Engineer: The target is xanthine dehydrogenase accessory protein XdhC: MNGPARSLRTAPNPTFAQGTGQRNRATGAPAPMHIVLFGAGHVGHALVTLLGALPCVVQWVDTRDELFPDECPPNVQPEPTDTPEAVVDAAPPGAYFLVMTHNHALDFSLAAQIMRRRDYAYFGMIGSRTKRVKFERRLAARGVDPARLVEMVCPIGVAGIVDKAPGAIAVAVCAELLQARSGMPVADAKAAASGRARDDVSCAR

The starting minibinder is: NEEKKERKREAKRLFIDFFYYVREGDYEKAKKTYEEFIEKFGDDKNKSKTVEFLREQFEEFEKAYKEQNQ

Computed backbone of the complex, before any changes:
Amino acid sequence: MNGPARSLRTAPNPTFAQGTGQRNRATGAPAPMHIVLFGAGHVGHALVTLLGALPCVVQWVDTRDELFPDECPPNVQPEPTDTPEAVVDAAPPGAYFLVMTHNHALDFSLAAQIMRRRDYAYFGMIGSRTKRVKFERRLAARGVDPARLVEMVCPIGVAGIVDKAPGAIAVAVCAELLQARSGMPVADAKAAASGRARDDVSCAR
Amino acid sequence: NEEKKERKREAKRLFIDFFYYVREGDYEKAKKTYEEFIEKFGDDKNKSKTVEFLREQFEEFEKAYKEQNQ
């Protein structure tokens, strides 16, 4: 009588081994994204509205239960928790991690937790280029391979949208998620759009 | 209270596992997970929209799976 609750978990967070960027052989359709969204502020709310209409399922995480609406889109699971880092650890392989808590200490703690994994499909974080540089330095100091720092997409969202309204930010984020779902290397696309891509990080200078 | 919290965690886990198996194309595990969710939570008034969503998603997945294997 080995009940599911005692021994049945999805596999431990293994190295991402099987491709999920292809059409599902069982259906011929691309699989839905598994999104883990940290933050129930204004951008988080705007984003969930759009995600309700996209091919995804969402774990919507915040420590503050009172920020979640009474009703969510049916593909969205609100998860109030005092331990959001545990949600990173429990997420299935191929998850899309979105970090937008606007608490810099929590954002960094989540970033560090996410970077310990190698099996996510996407990692994006709200913030400025200044925040990105600071976080990259701190992650490198904690032993994160410098070649992996490009995996942390910050600012989150496709380049070229400068409007700061939560709805505009949400549109930019959804577009970037759909690019990642379609197999576009988001880091390369964002670097190309900036026009000063990897040349700025050359150690030769 | 612990039973209520555990029940909520179980519902979330089954929801997440279902979509993971759909993404992997594992029909047998997706079906088993779906059936377990419906058995445990199908009459839960607070989850009626989630139950309907899962039912629609499984029916679509099952139809596509059977068409590919016929």
């Amino acid at each position: 009588m080995n009940g599911p609750a005692r021994s049945l978990r999805t596999a431990p967070n293994p190295t991402f081994a099987q491709g999920t960027g292809q059409r599902n052989r069982a259906t011929g359709a691309p699989a839905p994204m598994h999104i883990v969204l940290f933050g129930a502020g204004h951008v988080g709310h705007a984003l969930v509205t759009l995600l309700g209409a996209l091919p995804c399922v969402v774990q919507w995480v915040d420590t503050r239960d009172e920020l979640f609406p009474d009703e969510c889109p049916p593909n969205v699971q609100p998860e109030p928790t005092d331990t959001p880092e545990a949600v990173v650890d429990a997420a299935p392989p191929g998850a899309y991690f979105l970090v937008m808590t606007h608490n810099h200490a929590l954002d960094f703690s989540l970033a560090a937790q996410i970077m310990r994994r190698r099996d996510y499909a996407y990692f994006g974080m709200i913030g400025s280029r200044t925040k990105r540089v600071k976080f990259e330095r701190r992650l490198a100091a904690r032993g994160v391979d410098p070649a992996r720092l490009v995996e942390m997409v910050c600012p989150i969202g496709v380049a070229g949208i400068v409007d700061k309204a939560p709805g505009a930010i949400a549109v930019a984020v959804c577009a970037e998620l759909l690019q990642a779902r379609s197999g576009m290397p988001v880091a390369d696309a964002k670097a190309a759009a900036s026009g000063r891509a990897r040349d700025d990080v050359s150690c030769a200078r | 209270n612990e039973e209520k919290k555990e029940r909520k965690r179980e519902a979330k886990r089954l929801f997440i596992d279902f979509f993971y198996y759909v993404r992997e194309g594992d029909y047998e595990k997706a079906k088993k997970t779906y059936e377990e969710f419906i058995e445990k939570f199908g009459d839960d008034k607070n989850k009626s929209k989630t139950v309907e969503f899962l039912r629609e998603q499984f029916e679509e997945f099952e139809k596509a799976y059977k068409e590919q294997n016929q």

All structures and outcomes here are computed predictions, not measurements.

Is the effect of the binder swap F15->G on affinity positive, negative, or null?

Analyst: Strongly negative, by prediction. In the parent, the best design so far, F15 on helix 1 rests against target V57, N75 and Q77. Glycine removes that ring, and no reliable bound arrangement emerges, suggesting F15 is an anchor.

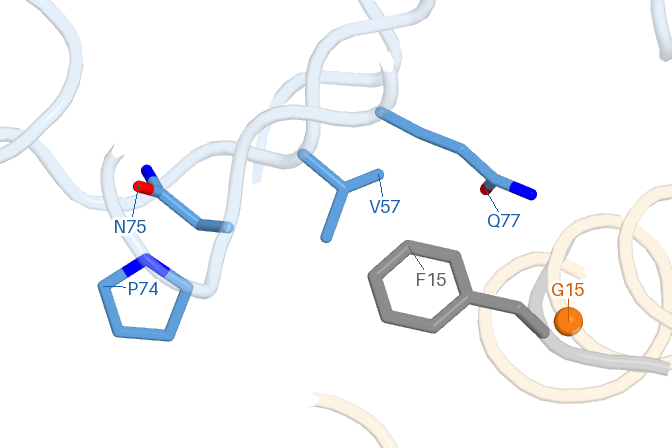
Binder F15->G, with the old side chain gray, the new residue orange, and target V57, P74, N75 and Q77 blue. These views use one predicted model apiece and draw its polar contacts as dashes; the text counts only contacts that most of the models share.

Engineer: Were the binder to carry F61->H, how would it fare?

Analyst: Likely on par with the parent, which stays. F61 on helix 3 leans on target T27, while histidine hydrogen-bonds to target N24, apparently an even trade.

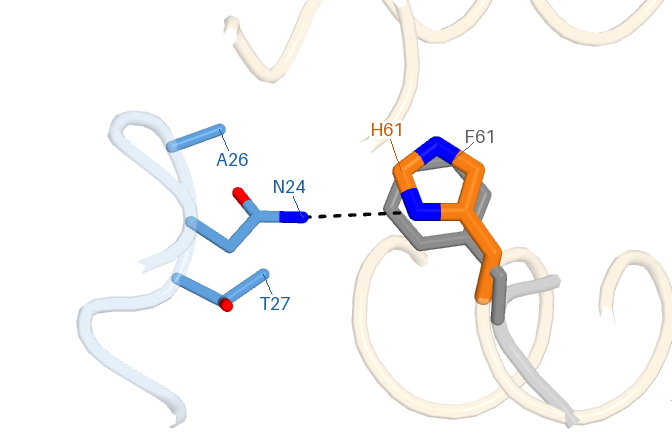
Binder F61->H beside target N24, A26 and T27.

Engineer: Say whether F15->L/F53->W hurts or helps binding.

Analyst: It hurts, as modelled. Leucine keeps target Q77 but loses V57 and N75. On helix 3, tryptophan meets target P74 and N75 just as F53 does. The smaller leucine is the likelier cause, though neither swap is isolated.

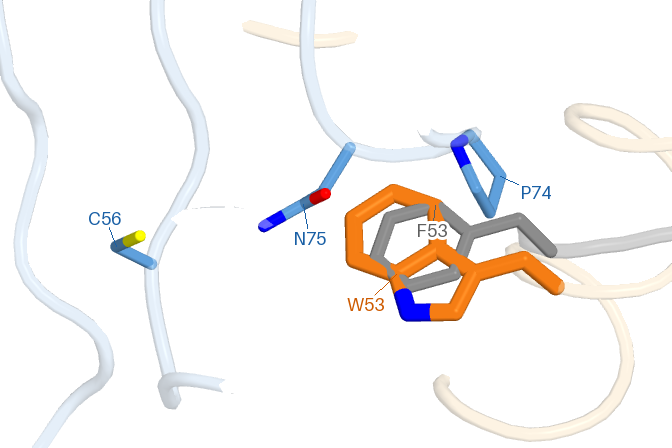
Binder F53->W beside target C56, P74 and N75.

Engineer: F19->I/R23->V: good idea or bad idea for binding?

Analyst: Bad idea; predicted binding drops sharply. On the parent's helix 1, F19 covers target V57, while R23 touches target A31 and hydrogen-bonds to the backbone of P93. With shorter, branched side chains there, the variant has no dependable placement. Either swap could be responsible.

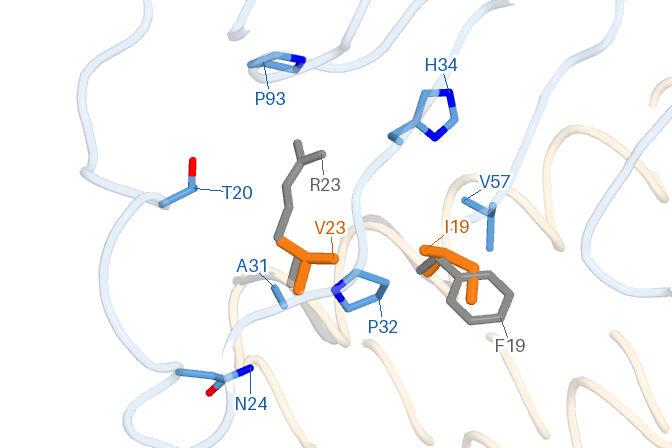
Binder F19->I/R23->V laid onto the parent's pose, near target A31, P32, V57 and P93.

Engineer: After T50->Q, does the binder attach better?

Analyst: No, it is expected to attach about as before. Either residue on helix 3 only grazes target P74 and Q77. Binder N69 gains a hydrogen bond to the target's A26 backbone, without evident benefit.

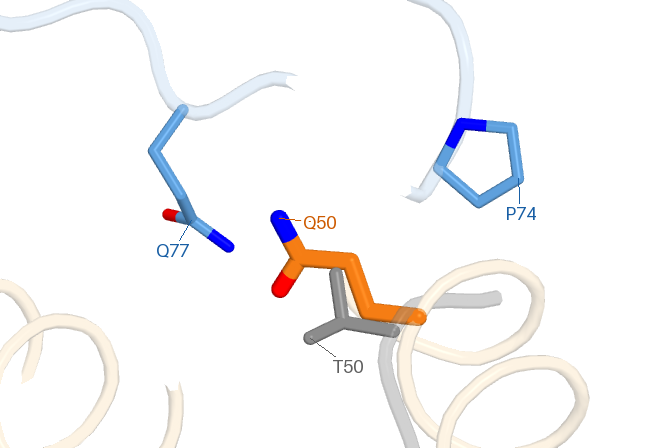
Binder T50->Q near target P74 and Q77.

Engineer: With E24->Q, is binding tightened or loosened?

Analyst: Seemingly neither, in the prediction. E24 on helix 1 brushes target Q18, and glutamine makes no lasting contact, so little seems at stake. The bond from binder N69 to target A26 appears here too.

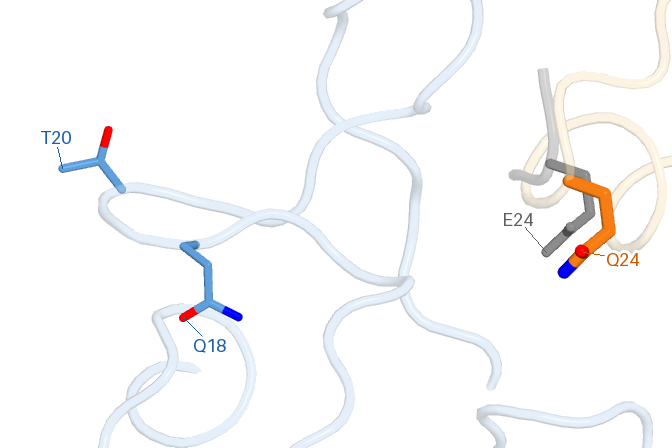
Binder E24->Q near target Q18 and T20.

Engineer: Is the effect of F15->L/D17->N positive, negative, or null?

Analyst: Negative for computed affinity, despite a new salt bridge between binder E24 and target R25. Position 17 on helix 1 has no stable target contact either way, while leucine again loses target V57 and N75. That repetition points toward F15->L.

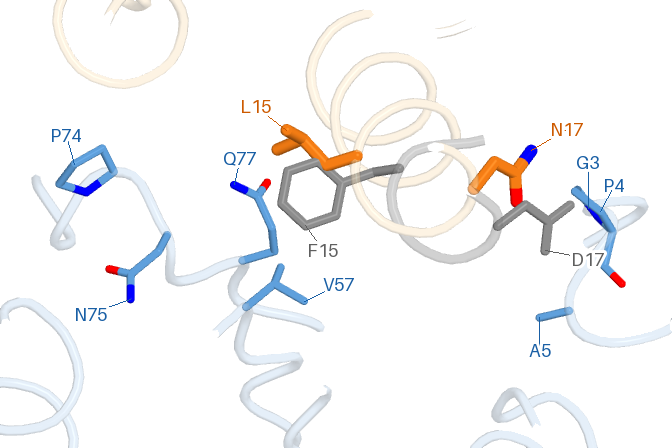
Binder F15->L/D17->N with target residues including P4, V57, N75 and Q77.

Engineer: How would a variant carrying Y20->L/F61->L fare?

Analyst: Likely worse than the parent. Y20 on helix 1 lies against target P92 and P93, whereas leucine reaches only P92. Binder L61 scarcely meets target T27, and binder R23 loses its bond to the target's P93 backbone. Aromatic rings often suit prolines, but the cost cannot be divided between the swaps.

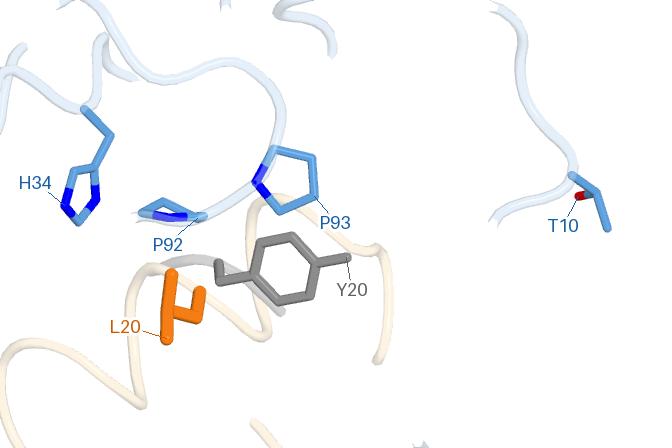
Binder Y20->L beside target H34, P92 and P93.

Engineer: Does R13->V/F53->W hurt or help?

Analyst: Neither, by prediction, so the starting design remains the parent. Position 13 on helix 1 holds no steady contact before or after, and tryptophan retains target P74 and N75. Its apparent tolerance here further implicates leucine in F15->L/F53->W.

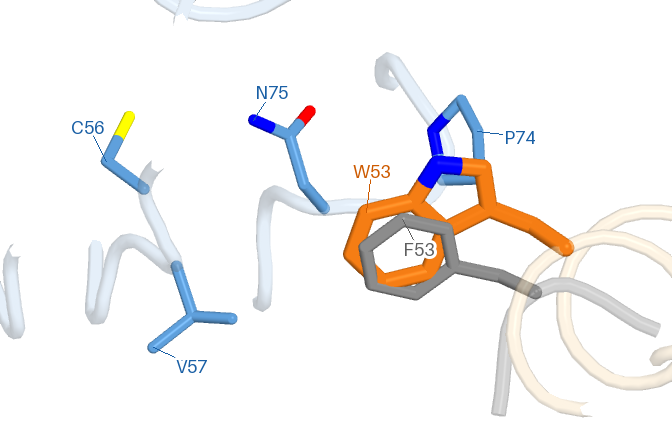
Binder F53->W with target C56, V57, P74 and N75.

Engineer: K12->R/Q68->A: good idea or bad idea?

Analyst: Good idea; predicted affinity rises greatly, and this becomes the parent. On helix 1, arginine keeps lysine's hydrogen bond to the target's P78 backbone, settles against Q77 and E79, and forms a salt bridge with E79. On helix 3, Q68 contacts target A26 and T27, while alanine just skims A26. Arginine's broad, charged tip plausibly suits this acidic spot, but the gain belongs to the pair.

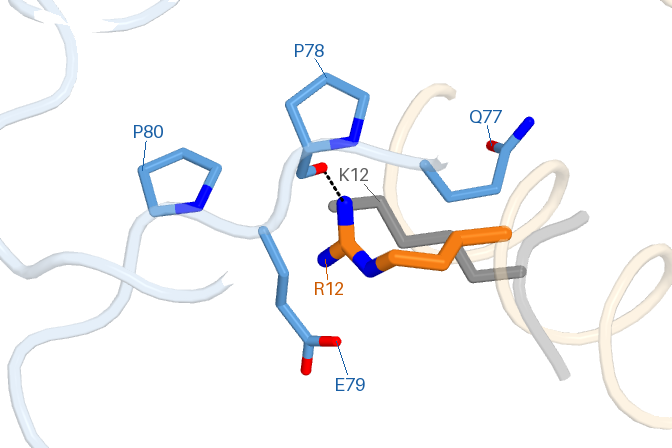
Binder K12->R beside target Q77, P78, E79 and P80.

Engineer: After Y34->L/F37->Y, does the binder attach better than before?

Analyst: Yes, it is modelled to attach better, and both swaps carry forward. These helix 2 positions have no persistent target contact before or after, so the effect may be indirect. Binder R23 trades its bond to the target's P93 backbone for bonds to the G21 and P32 backbones, and binder F53 gains target V57. Meanwhile, binder I16 loses target H34, and binder Y20 loses target P92.

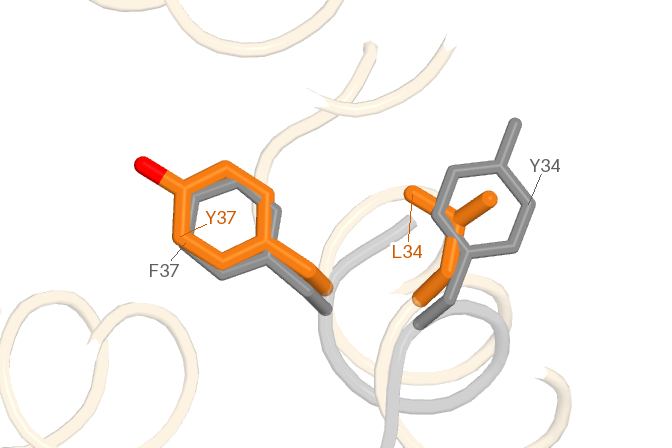
Binder Y34->L/F37->Y, with no target residue close enough to draw.

Engineer: With R12->D/F15->Y, is binding tightened or loosened?

Analyst: Greatly loosened, by the look of the prediction. Aspartate hardly reaches target Q77 and P78, loses arginine's hydrogen bond and salt bridge, and may repel target E79. Tyrosine keeps target V57 and Q77 but exchanges N75 packing for a bond to the P74 backbone. Binder I16 regains target H34, while binder R23 loses its bonds to target G21 and R25. Tyrosine's own effect is unresolved.

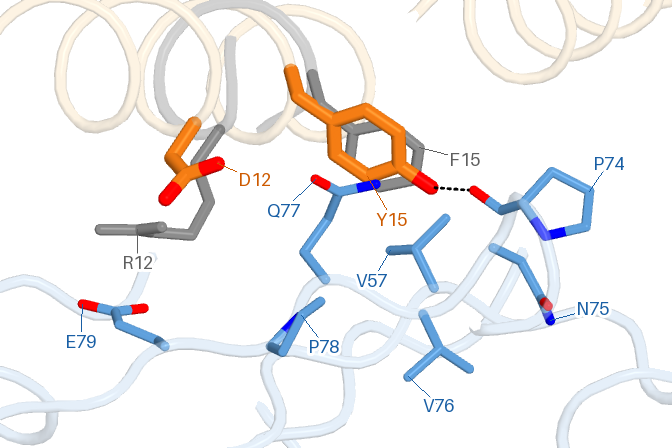
Binder R12->D/F15->Y with target V57, P74, N75, Q77, P78 and E79.

Engineer: Is the effect of F19->I/F53->I positive, negative, or null?

Analyst: Strongly negative, as computed, with no trustworthy docked arrangement. In the parent, F19 covers target P32 and V57, and F53 covers target V57, P74 and N75. Isoleucine is also hydrophobic, so ring shape or reach probably matters at one or both positions.

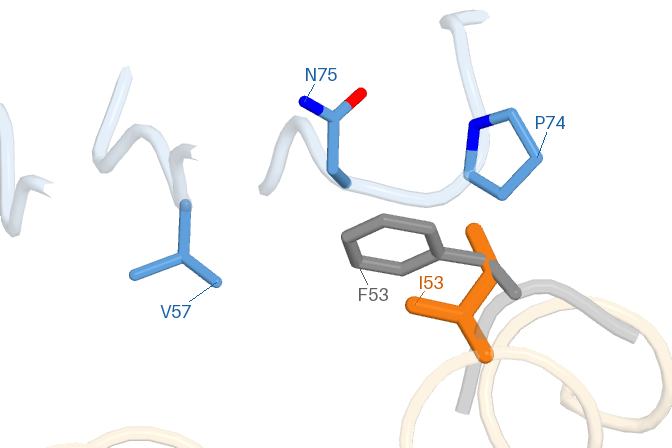
Binder F53->I near target V57, P74 and N75.

Engineer: Were the binder to carry I16->F, how would it fare?

Analyst: Likely better than the parent, which it replaces. I16 on helix 1 contacts only target Q59, while phenylalanine spreads across target H34, V57, V58, Q59 and Q77. The broad ring appears to cover strand surface that isoleucine leaves open.

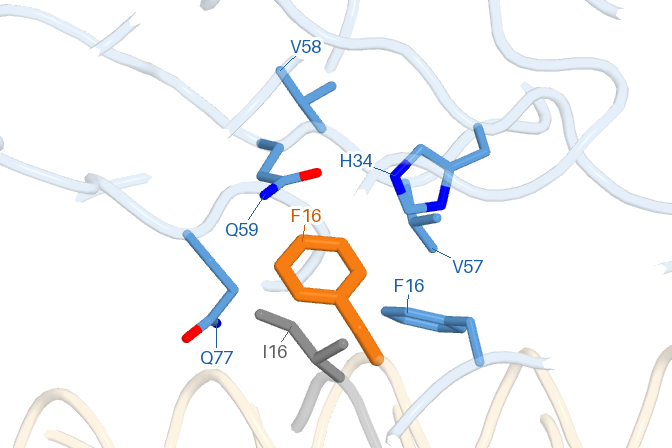
Binder I16->F with target H34, V57, V58, Q59, Q77 and the target's own F16.

Engineer: Say whether D43->E hurts or helps.

Analyst: Neither, as predicted, so the parent stays. This binder loop position keeps its charge and makes no sustained target contact with either side chain.

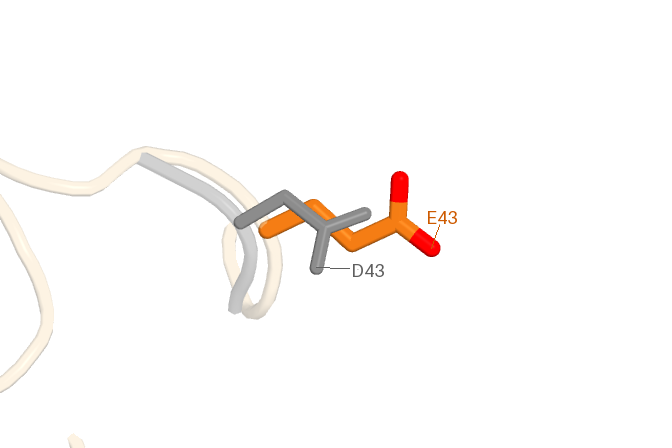
Binder D43->E, with no target residue near enough to show.

Engineer: F15->H/F61->L: good idea or bad idea?

Analyst: Bad idea; modelled binding falls steeply. Histidine retains target N75 and Q77 and bonds to the P74 backbone, but loses V57. F61 sits against target N24 in this parent, whereas leucine only brushes N24 and T27. Binder F53 also loses target V57, and binder R23 loses its backbone bond with target R25. A polar ring may suit that valine poorly, though either swap could contribute.

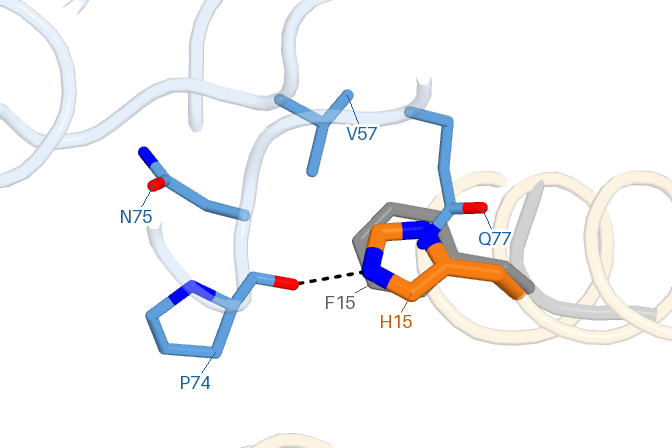
Binder F15->H beside target V57, P74, N75 and Q77.

Engineer: Which design is best overall?

Analyst: The one carrying K12->R/I16->F/Y34->L/F37->Y/Q68->A, predicted to bind far better than the start, with a confidently modelled interface: NEEKKERKREARRLFFDFFYYVREGDYEKAKKTLEEYIEKFGDDKNKSKTVEFLREQFEEFEKAYKEANQ

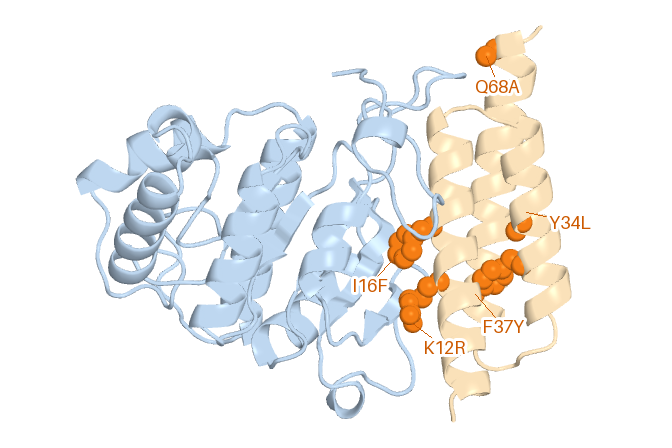
The final complex, target pale blue and binder pale orange, with side chains that differ from the start as orange spheres.

Engineer: What does this target want from a binder?

Analyst: The predictions favor phenylalanines at binder positions 15, 16, 19 and 53, gathered around target V57. Single swaps support 15 and 16; the evidence for 19 and 53 comes from pairs, and tryptophan seems tolerated at 53. They also favor arginine at binder 12, beside target P78 and E79, together with alanine at 68, and the binder's L34 and Y37 pair away from the interface.

Along the target's loops, binder V22 and R23 supply hydrogen bonds, and binder E24 forms a salt bridge with target R25. Binder F61, A64, Y65 and A68 rest along target N24, A26 and T27.

The predictions disfavor shrinking binder F15. On paired evidence only, they also caution against histidine at 15, aspartate at 12, isoleucine at 19 or 53, valine at 23, and leucine at 20 or 61.